User: The target is amicyanin from Rhodanobacter: MKKTMTLPNIRRYGMSCMTACLWLLSATFSVQASTPTQGVDISKMAFRPGDMTVKPGTKVTWTNRDQIPHTVTSKDKGGVLTSQGLDTGDSYSYTFTQPGDYVYFCTVHPFMIGVVHVRK

The starting design is a 63-residue minibinder: WSLDRAEMLDRFRLPRRAMGITSEAEARELFREMEPYYAPTPEDKRKFRRIFEEFLREMRAAA

Backbone model:
């Protein structure tokens, strides 16, 4: 048997003081710190900057400014950087959470090397 | 376009610093791969090779 019900629920007196307090606490906790962000330009057959140091939690964005395609690919097998081909104006982003040194290159141009140092 | 001396030296120094390249053979392999892209003319090739030889001397002096 299907049942169609209206929902005039009574909430008034059960929410008076405690709801107001929870609202104020929720409002104070909704302020979010911005994610640290750093940019790398890919231009003139190089990553610019090619050597950078960031803190854990930093989002790094690579943008291809060259007229030819590039990738951002970890040197180590199983590495975390695995971009697709980036055409002119395309971007690739990764947020580094683990400290370490992340050496990467372009698979189309293997001599193009970069490194991100993640340090607390 | 052409790279200035400082930019070209950075192209050689970064792989050495980041990957621990200590052999001249490895450095020469990177140079060979780079040359067609950075030195398309005979004049650019002479400049690029001169700067690379400067880098090799730097490697030897630091060893």
């Amino acid at each position: 048997m299907k049942k169609t019900m209206t929902l005039p629920n009574i909430r008034r007196y059960g929410m008076s003081c405690m709801t107001a307090c929870l609202w104020l606490l929720s409002a104070t906790f909704s302020v979010q710190a911005s994610t640290p962000t750093q940019g790398v330009d890919i231009s003139k057959m190089a990553f610019r900057p090619g050597d950078m140091t960031v803190k854990p939690g930093t989002k790094v964005t690579w943008t291809n400014r060259d007229q030819i395609p590039h990738t951002v690919t970890s040197k180590d097998k199983g590495g975390v950087l695995t971009s697709q081909g980036l055409d002119t104006g395309d971007s690739y982003s990764y947020t580094f959470t683990q400290p370490g040194d992340y050496v990467y290159f372009c698979t189309v141009h293997p001599f193009m090397i970069g490194v991100v140092h993640v340090r607390k | 376009w052409s790279l200035d001396r400082a930019e070209m030296l950075d192209r050689f120094r970064l792989p050495r610093r980041a990957m621990g390249i200590t052999s001249e053979a490895e450095a020469r392999e990177l140079f060979r791969e780079m040359e067609p892209y950075y030195a398309p003319t005979p004049e650019d090739k002479r400049k690029f090779r001169r700067i690379f030889e400067e880098f090799l001397r730097e490697m030897r002096a630091a060893a």

How does it sit?

Model: All structures and binding effects here are computed, not measured. On the binder's first helix, Glu7 and Arg17 form salt bridges with target Arg48 and Asp51. Binder Arg11 lies against target Ala46, Leu14 against Gly50 and Asp51, and Pro15, Ala18 and Met19 cover the target's hydrophobic strand residues Val103, Ile113 and Val115. From the second helix, Leu30, Glu33, Met34, Tyr37 and Tyr38 gather around Phe111 in a target loop.

User: Will P15A with E33M let the binder engage the target more strongly?

Model: Yes, more strongly, by prediction. Ala15 only grazes target Ile113, where proline packed, while Met33 takes over glutamate's contact with target Phe111. Alanine probably suits the helix, and methionine the aromatic ring, but their effects aren't separated. This becomes the working design.

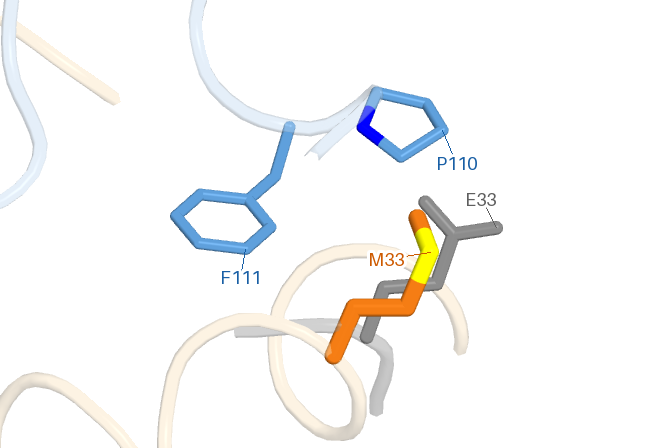
E33M beside target Pro110 and Phe111, with the old side chain gray, the new one orange and target residues blue. Dashes in these pictures mark polar contacts in a single prediction; the text counts only contacts that most of the models share.

User: Is R11E with A18Q enhancing, neutral or detrimental for affinity?

Model: Strongly detrimental in the prediction, with no reliable pose. Arg11 in the working design hydrogen-bonds to the backbone of target Phe47, a bond glutamate cannot donate. Gln18 may also crowd target Val103.

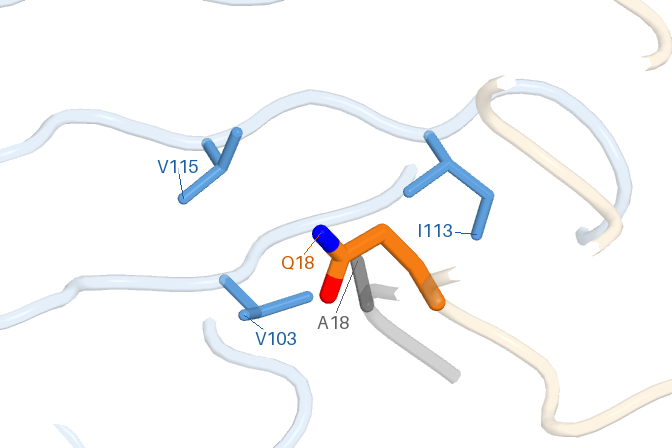
A18Q beside target Val103, Ile113 and Val115.

User: Would A18G with M19I hurt the binder's grip?

Model: Yes, it is expected to weaken binding. Gly18 hardly reaches target Val103, and Ile19 keeps methionine's contact with target Ile113 but loses Lys75. Thinner packing is a plausible cause, and glycine may also loosen the helix.

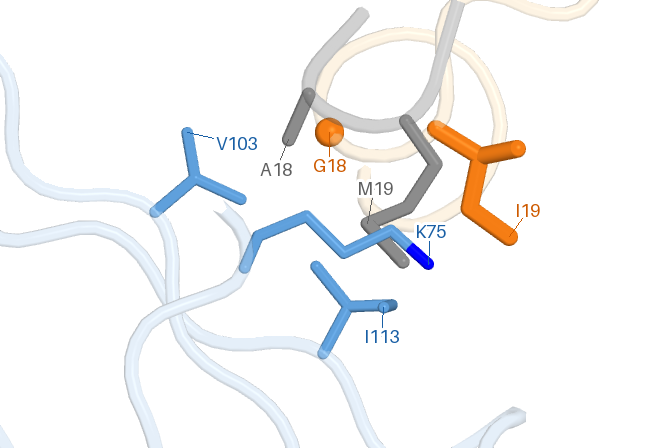
M19I and A18G with target Lys75, Val103 and Ile113.

User: Will A6D, E7D, R28Y and Y38F together strengthen engagement?

Model: Yes, predicted binding is stronger. Asp7 keeps the salt bridge to target Arg48, while binder positions 6 and 28 make no lasting contact. Phe38 still rests on target Met45 and Phe111 but gives up tyrosine's hydrogen bond to the Met45 backbone. Binder Arg11 switches from the backbone of target Phe47 to that of Lys44 and Met45, perhaps using room the hydroxyl leaves. All four mutations carry forward and share the credit.

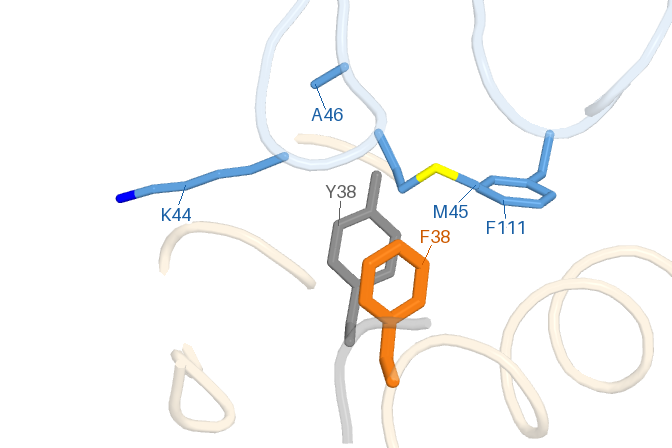
Y38F with target Lys44, Met45, Ala46 and Phe111.

User: How would you classify the effect of R11I, L14W, A18F and M34L on affinity?

Model: As severely detrimental, by prediction. The candidate has no dependable placement. Isoleucine cannot reproduce Arg11's hydrogen bonds to the target backbone, and the rings at binder positions 14 and 18 may be too bulky against target Gly50 and Val103.

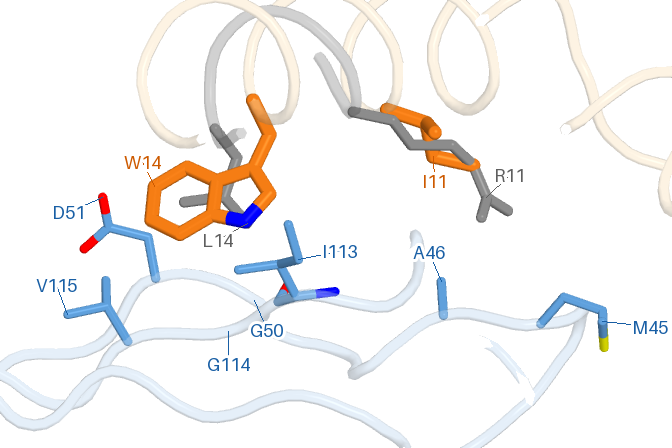
L14W and R11I with target Met45, Ala46, Gly50 and Asp51.

User: Would L14R with E29A hurt the grip?

Model: Yes, modelled binding weakens greatly. Arg14 adds a hydrogen bond to the backbone of target Gly50 and a salt bridge to Asp51, but binder Asp7 and Arg17 lose their bridges. Binder position 29 has no stable contact either way. The new arginine may compete with Arg17, so an attractive new contact need not be a net gain.

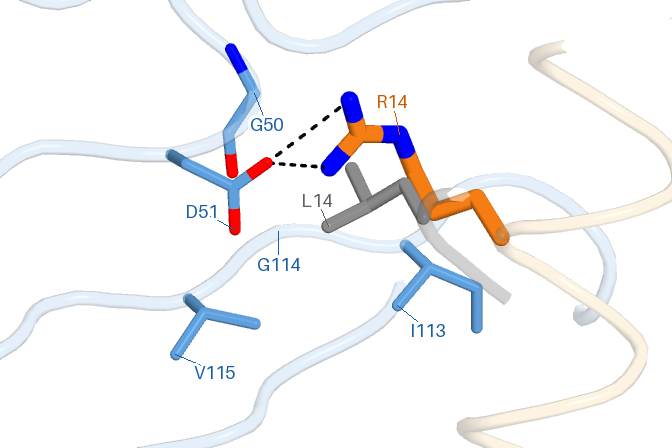
L14R with target Gly50, Asp51 and Ile113.

User: Will R17G with A18S make the binder hold more tightly?

Model: No, far less tightly, according to the prediction. Gly17 forfeits the salt bridge to target Asp51, and Ser18 puts a polar group against target Val103. Both also favor helices less than the residues they replace, which could add to the cost.

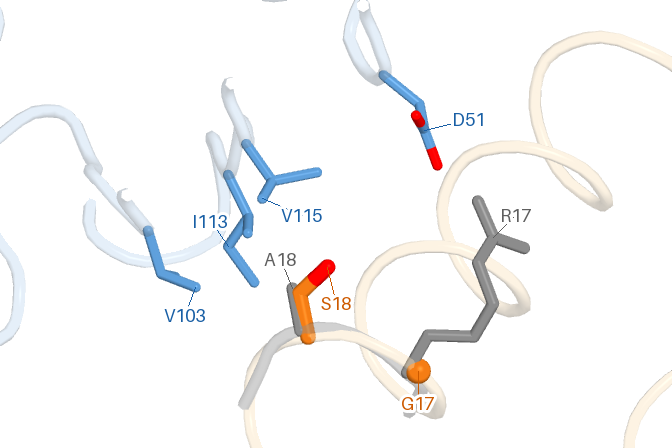
A18S and R17G with target Asp51, Val103, Ile113 and Val115.

User: Classify L14E with M34L: enhancing, neutral or detrimental?

Model: Highly detrimental to computed affinity, and no trustworthy pose emerges. Glu14 would bring negative charge next to target Asp51, where leucine packs, so repulsion is plausible. Leu34 might also fit target Phe111 less well than the unbranched methionine.

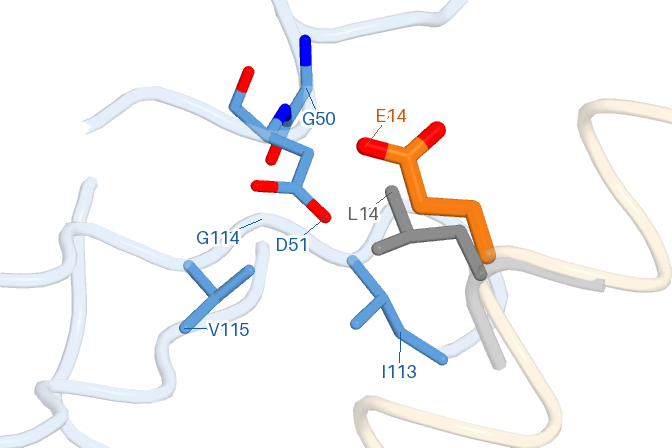
L14E, with the variant laid onto the earlier design's pose, near target Gly50, Asp51 and Ile113.

User: Would R11Q, A18L, M34L and F38M loosen the binder's hold?

Model: Yes, a large loss is predicted, leaving the pose uncertain. The mutations alter Arg11's link to the target backbone, Ala18's fit against target Val103, and the packing around target Phe111. With both helices affected, no single cause stands out.

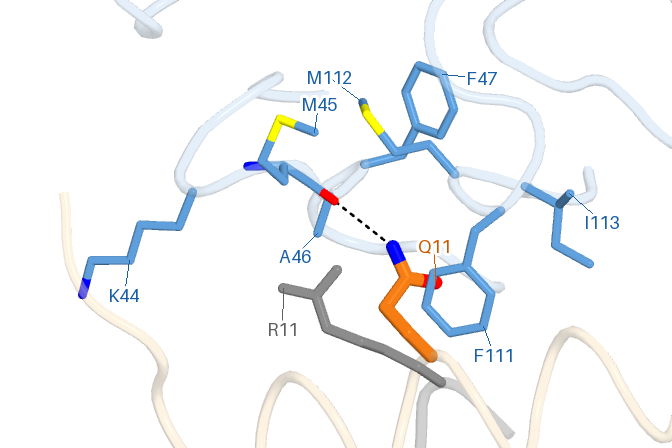
R11Q with target Lys44, Met45, Ala46 and Phe47.

User: Will L14P with F38M engage the target more strongly?

Model: No, much less strongly in the model, which finds no convincing pose. Pro14 probably distorts the first helix where leucine meets target Gly50 and Asp51. Met38 also removes a ring from beside target Met45 and Phe111.

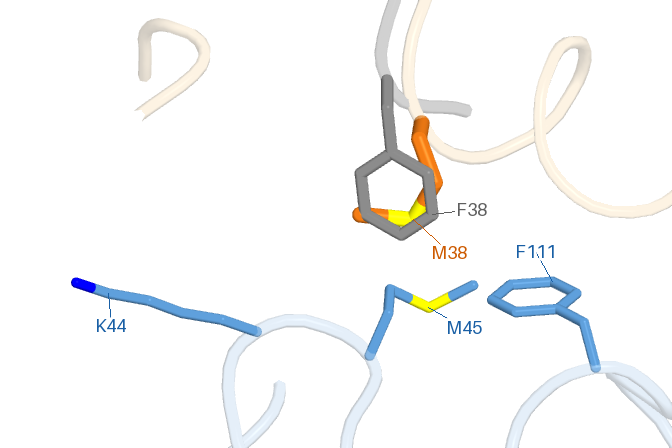
F38M with target Lys44, Met45 and Phe111.

User: What is the effect of A15P with M19P on affinity?

Model: It is predicted to be very detrimental. Pro15 just brushes target Ile113, as alanine does, but Pro19 meets target Asp101 instead of Lys75 and Ile113. Binder Asp7 loses target Arg48, and Phe38 loses Met45. Since proline lacks the backbone hydrogen a helix needs, the pair may bend the helix and shift the binder.

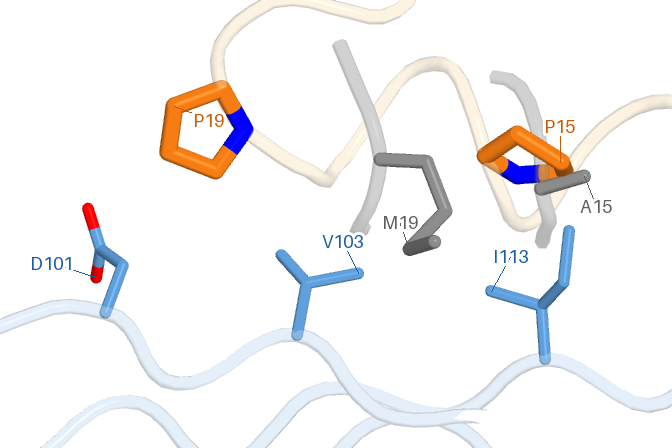
M19P and A15P, with the old binder laid onto the new pose, near target Asp101, Val103 and Ile113.

User: Would M34V with Y37Q hurt the grip?

Model: Yes, expected binding falls sharply, and the binder cannot be placed with confidence. Met34 and Tyr37 both touch target Phe111 in the working design. A short valine and a polar glutamine together may leave that ring poorly covered.

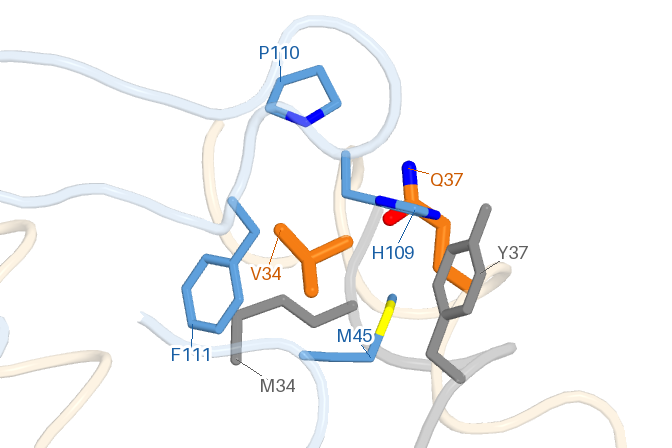
Y37Q and M34V with target Met45, His109, Pro110 and Phe111.

User: Will Y37Q with F38M give stronger engagement?

Model: No, predicted engagement is weaker. Both new side chains still reach target Met45 and Phe111, but tyrosine's contact with target His109 goes. Flexible chains may pack less firmly here than the two rings.

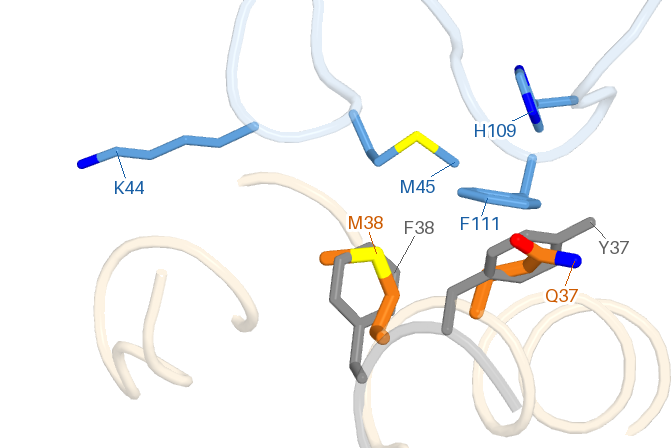
Y37Q and F38M with target Lys44, Met45, His109 and Phe111.

User: Is D7E with A15I enhancing, neutral or detrimental?

Model: Detrimental, as modelled. Glu7 retains the bridge to target Arg48, and Ile15 packs against target Ile113, which alanine scarcely reaches. These contacts don't explain the decline.

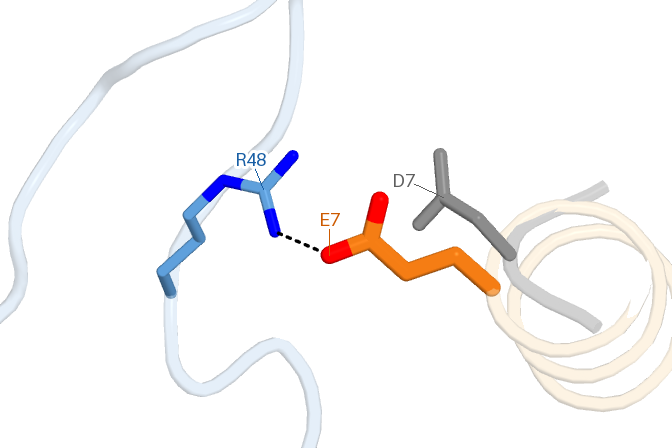
D7E beside target Arg48.

User: Would D7E with F38K weaken the hold?

Model: Yes, weaker binding is predicted. Glu7 again pairs with target Arg48. Lys38 trades packing on target Met45 and Phe111 for hydrogen bonds to the Lys44 and Met45 backbone, while binder Arg11 moves to target Phe47. Lost packing and lysine's positive charge near Arg48 could both contribute.

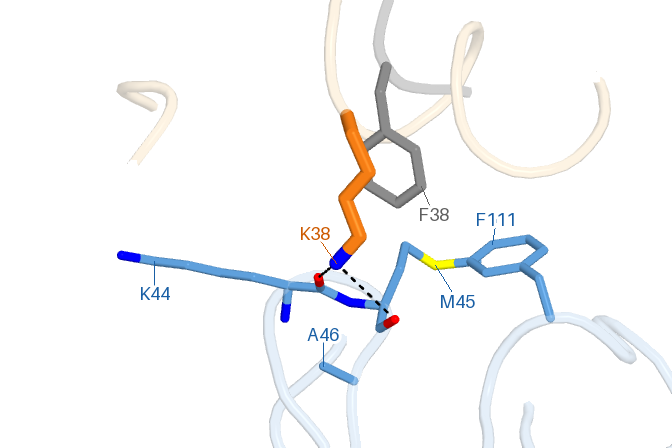
F38K with target Lys44, Met45, Ala46 and Phe111.

User: Will R11L with L14R let the binder engage more strongly?

Model: No, computed binding is far weaker, with no well-defined pose. Leu11 cannot make arginine's hydrogen bonds to target Lys44 and Met45, and Arg14 may again upset the charge pairing around target Asp51.

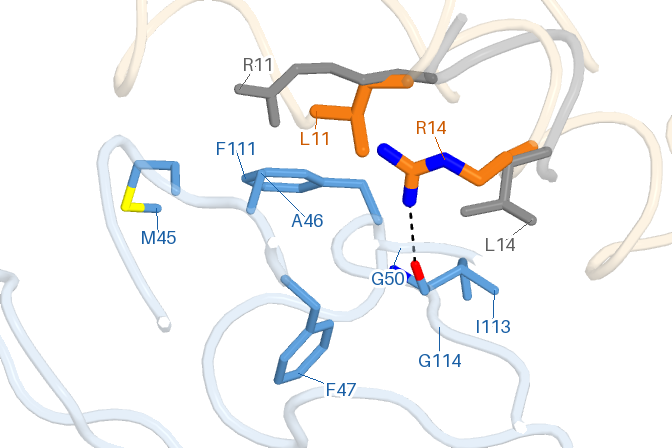
L14R and R11L with target Met45, Ala46, Phe47 and Gly50.

User: How would you classify L14H with Y37V?

Model: As enhancing predicted affinity. His14 stays against target Gly50 and hydrogen-bonds to the backbones of Gly50 and Ile113, which leucine's side chain cannot do. Val37 keeps target Met45 and Phe111 but loses His109, and binder Met33 gains target Pro110 and Phe111. The salt bridges from Asp7 and Arg17 disappear, as does Ala18's contact with target Val103. The new backbone bonds may outweigh those losses, though neither mutation is tested alone. Both are kept.

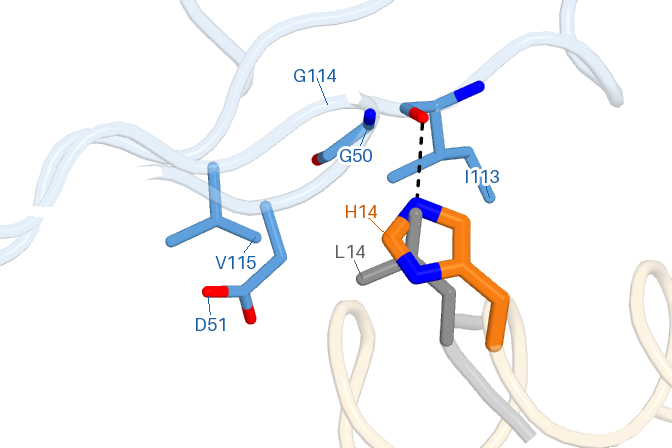
L14H with target Gly50, Asp51, Ile113, Gly114 and Val115.

User: Which design is best overall?

Model: That candidate, which carries A6D, E7D, L14H, P15A, R28Y, E33M, Y37V and Y38F. It is predicted to bind far better than the start, with a confidently modelled interface. Its sequence is: WSLDRDDMLDRFRHARRAMGITSEAEAYELFRMMEPVFAPTPEDKRKFRRIFEEFLREMRAAA

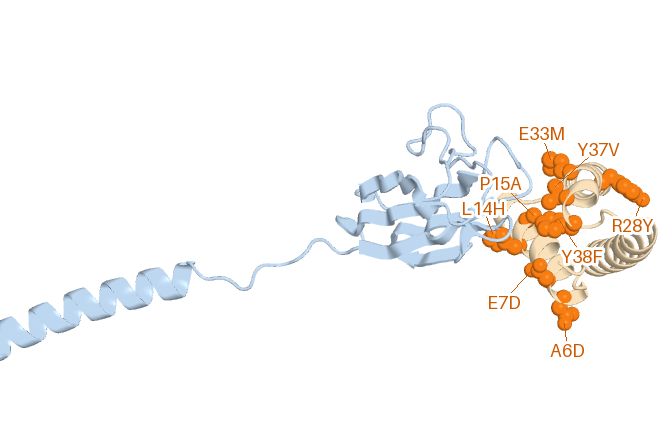
The final complex, with the target pale blue, the binder pale orange and side chains that differ from the start as orange spheres.

User: What does this target want from a binder?

Model: The predictions favor hydrogen bonds to its backbone alongside hydrophobic packing. On the first helix, that means a long donor, Arg11, reaching target Lys44 and Met45, a compact polar ring, His14, bridging target Gly50 and Ile113, and Met19 lying across target Lys75 and Ile113. Alanine appears to suit binder positions 15 and 18. On the second helix, nonpolar Leu30, Met33, Met34, Val37 and Phe38 enclose target Phe111, with the last two also covering Met45. The best design does without the original salt bridges.

Because the mutations come in groups, rules for single positions are inferences. Still, the predictions argue against replacing binder Arg11, putting charge or great bulk at 14, enlarging 18, adding proline or glycine to the first helix, replacing Met34 with a branched residue, or setting glutamine or lysine against target Met45 and Phe111.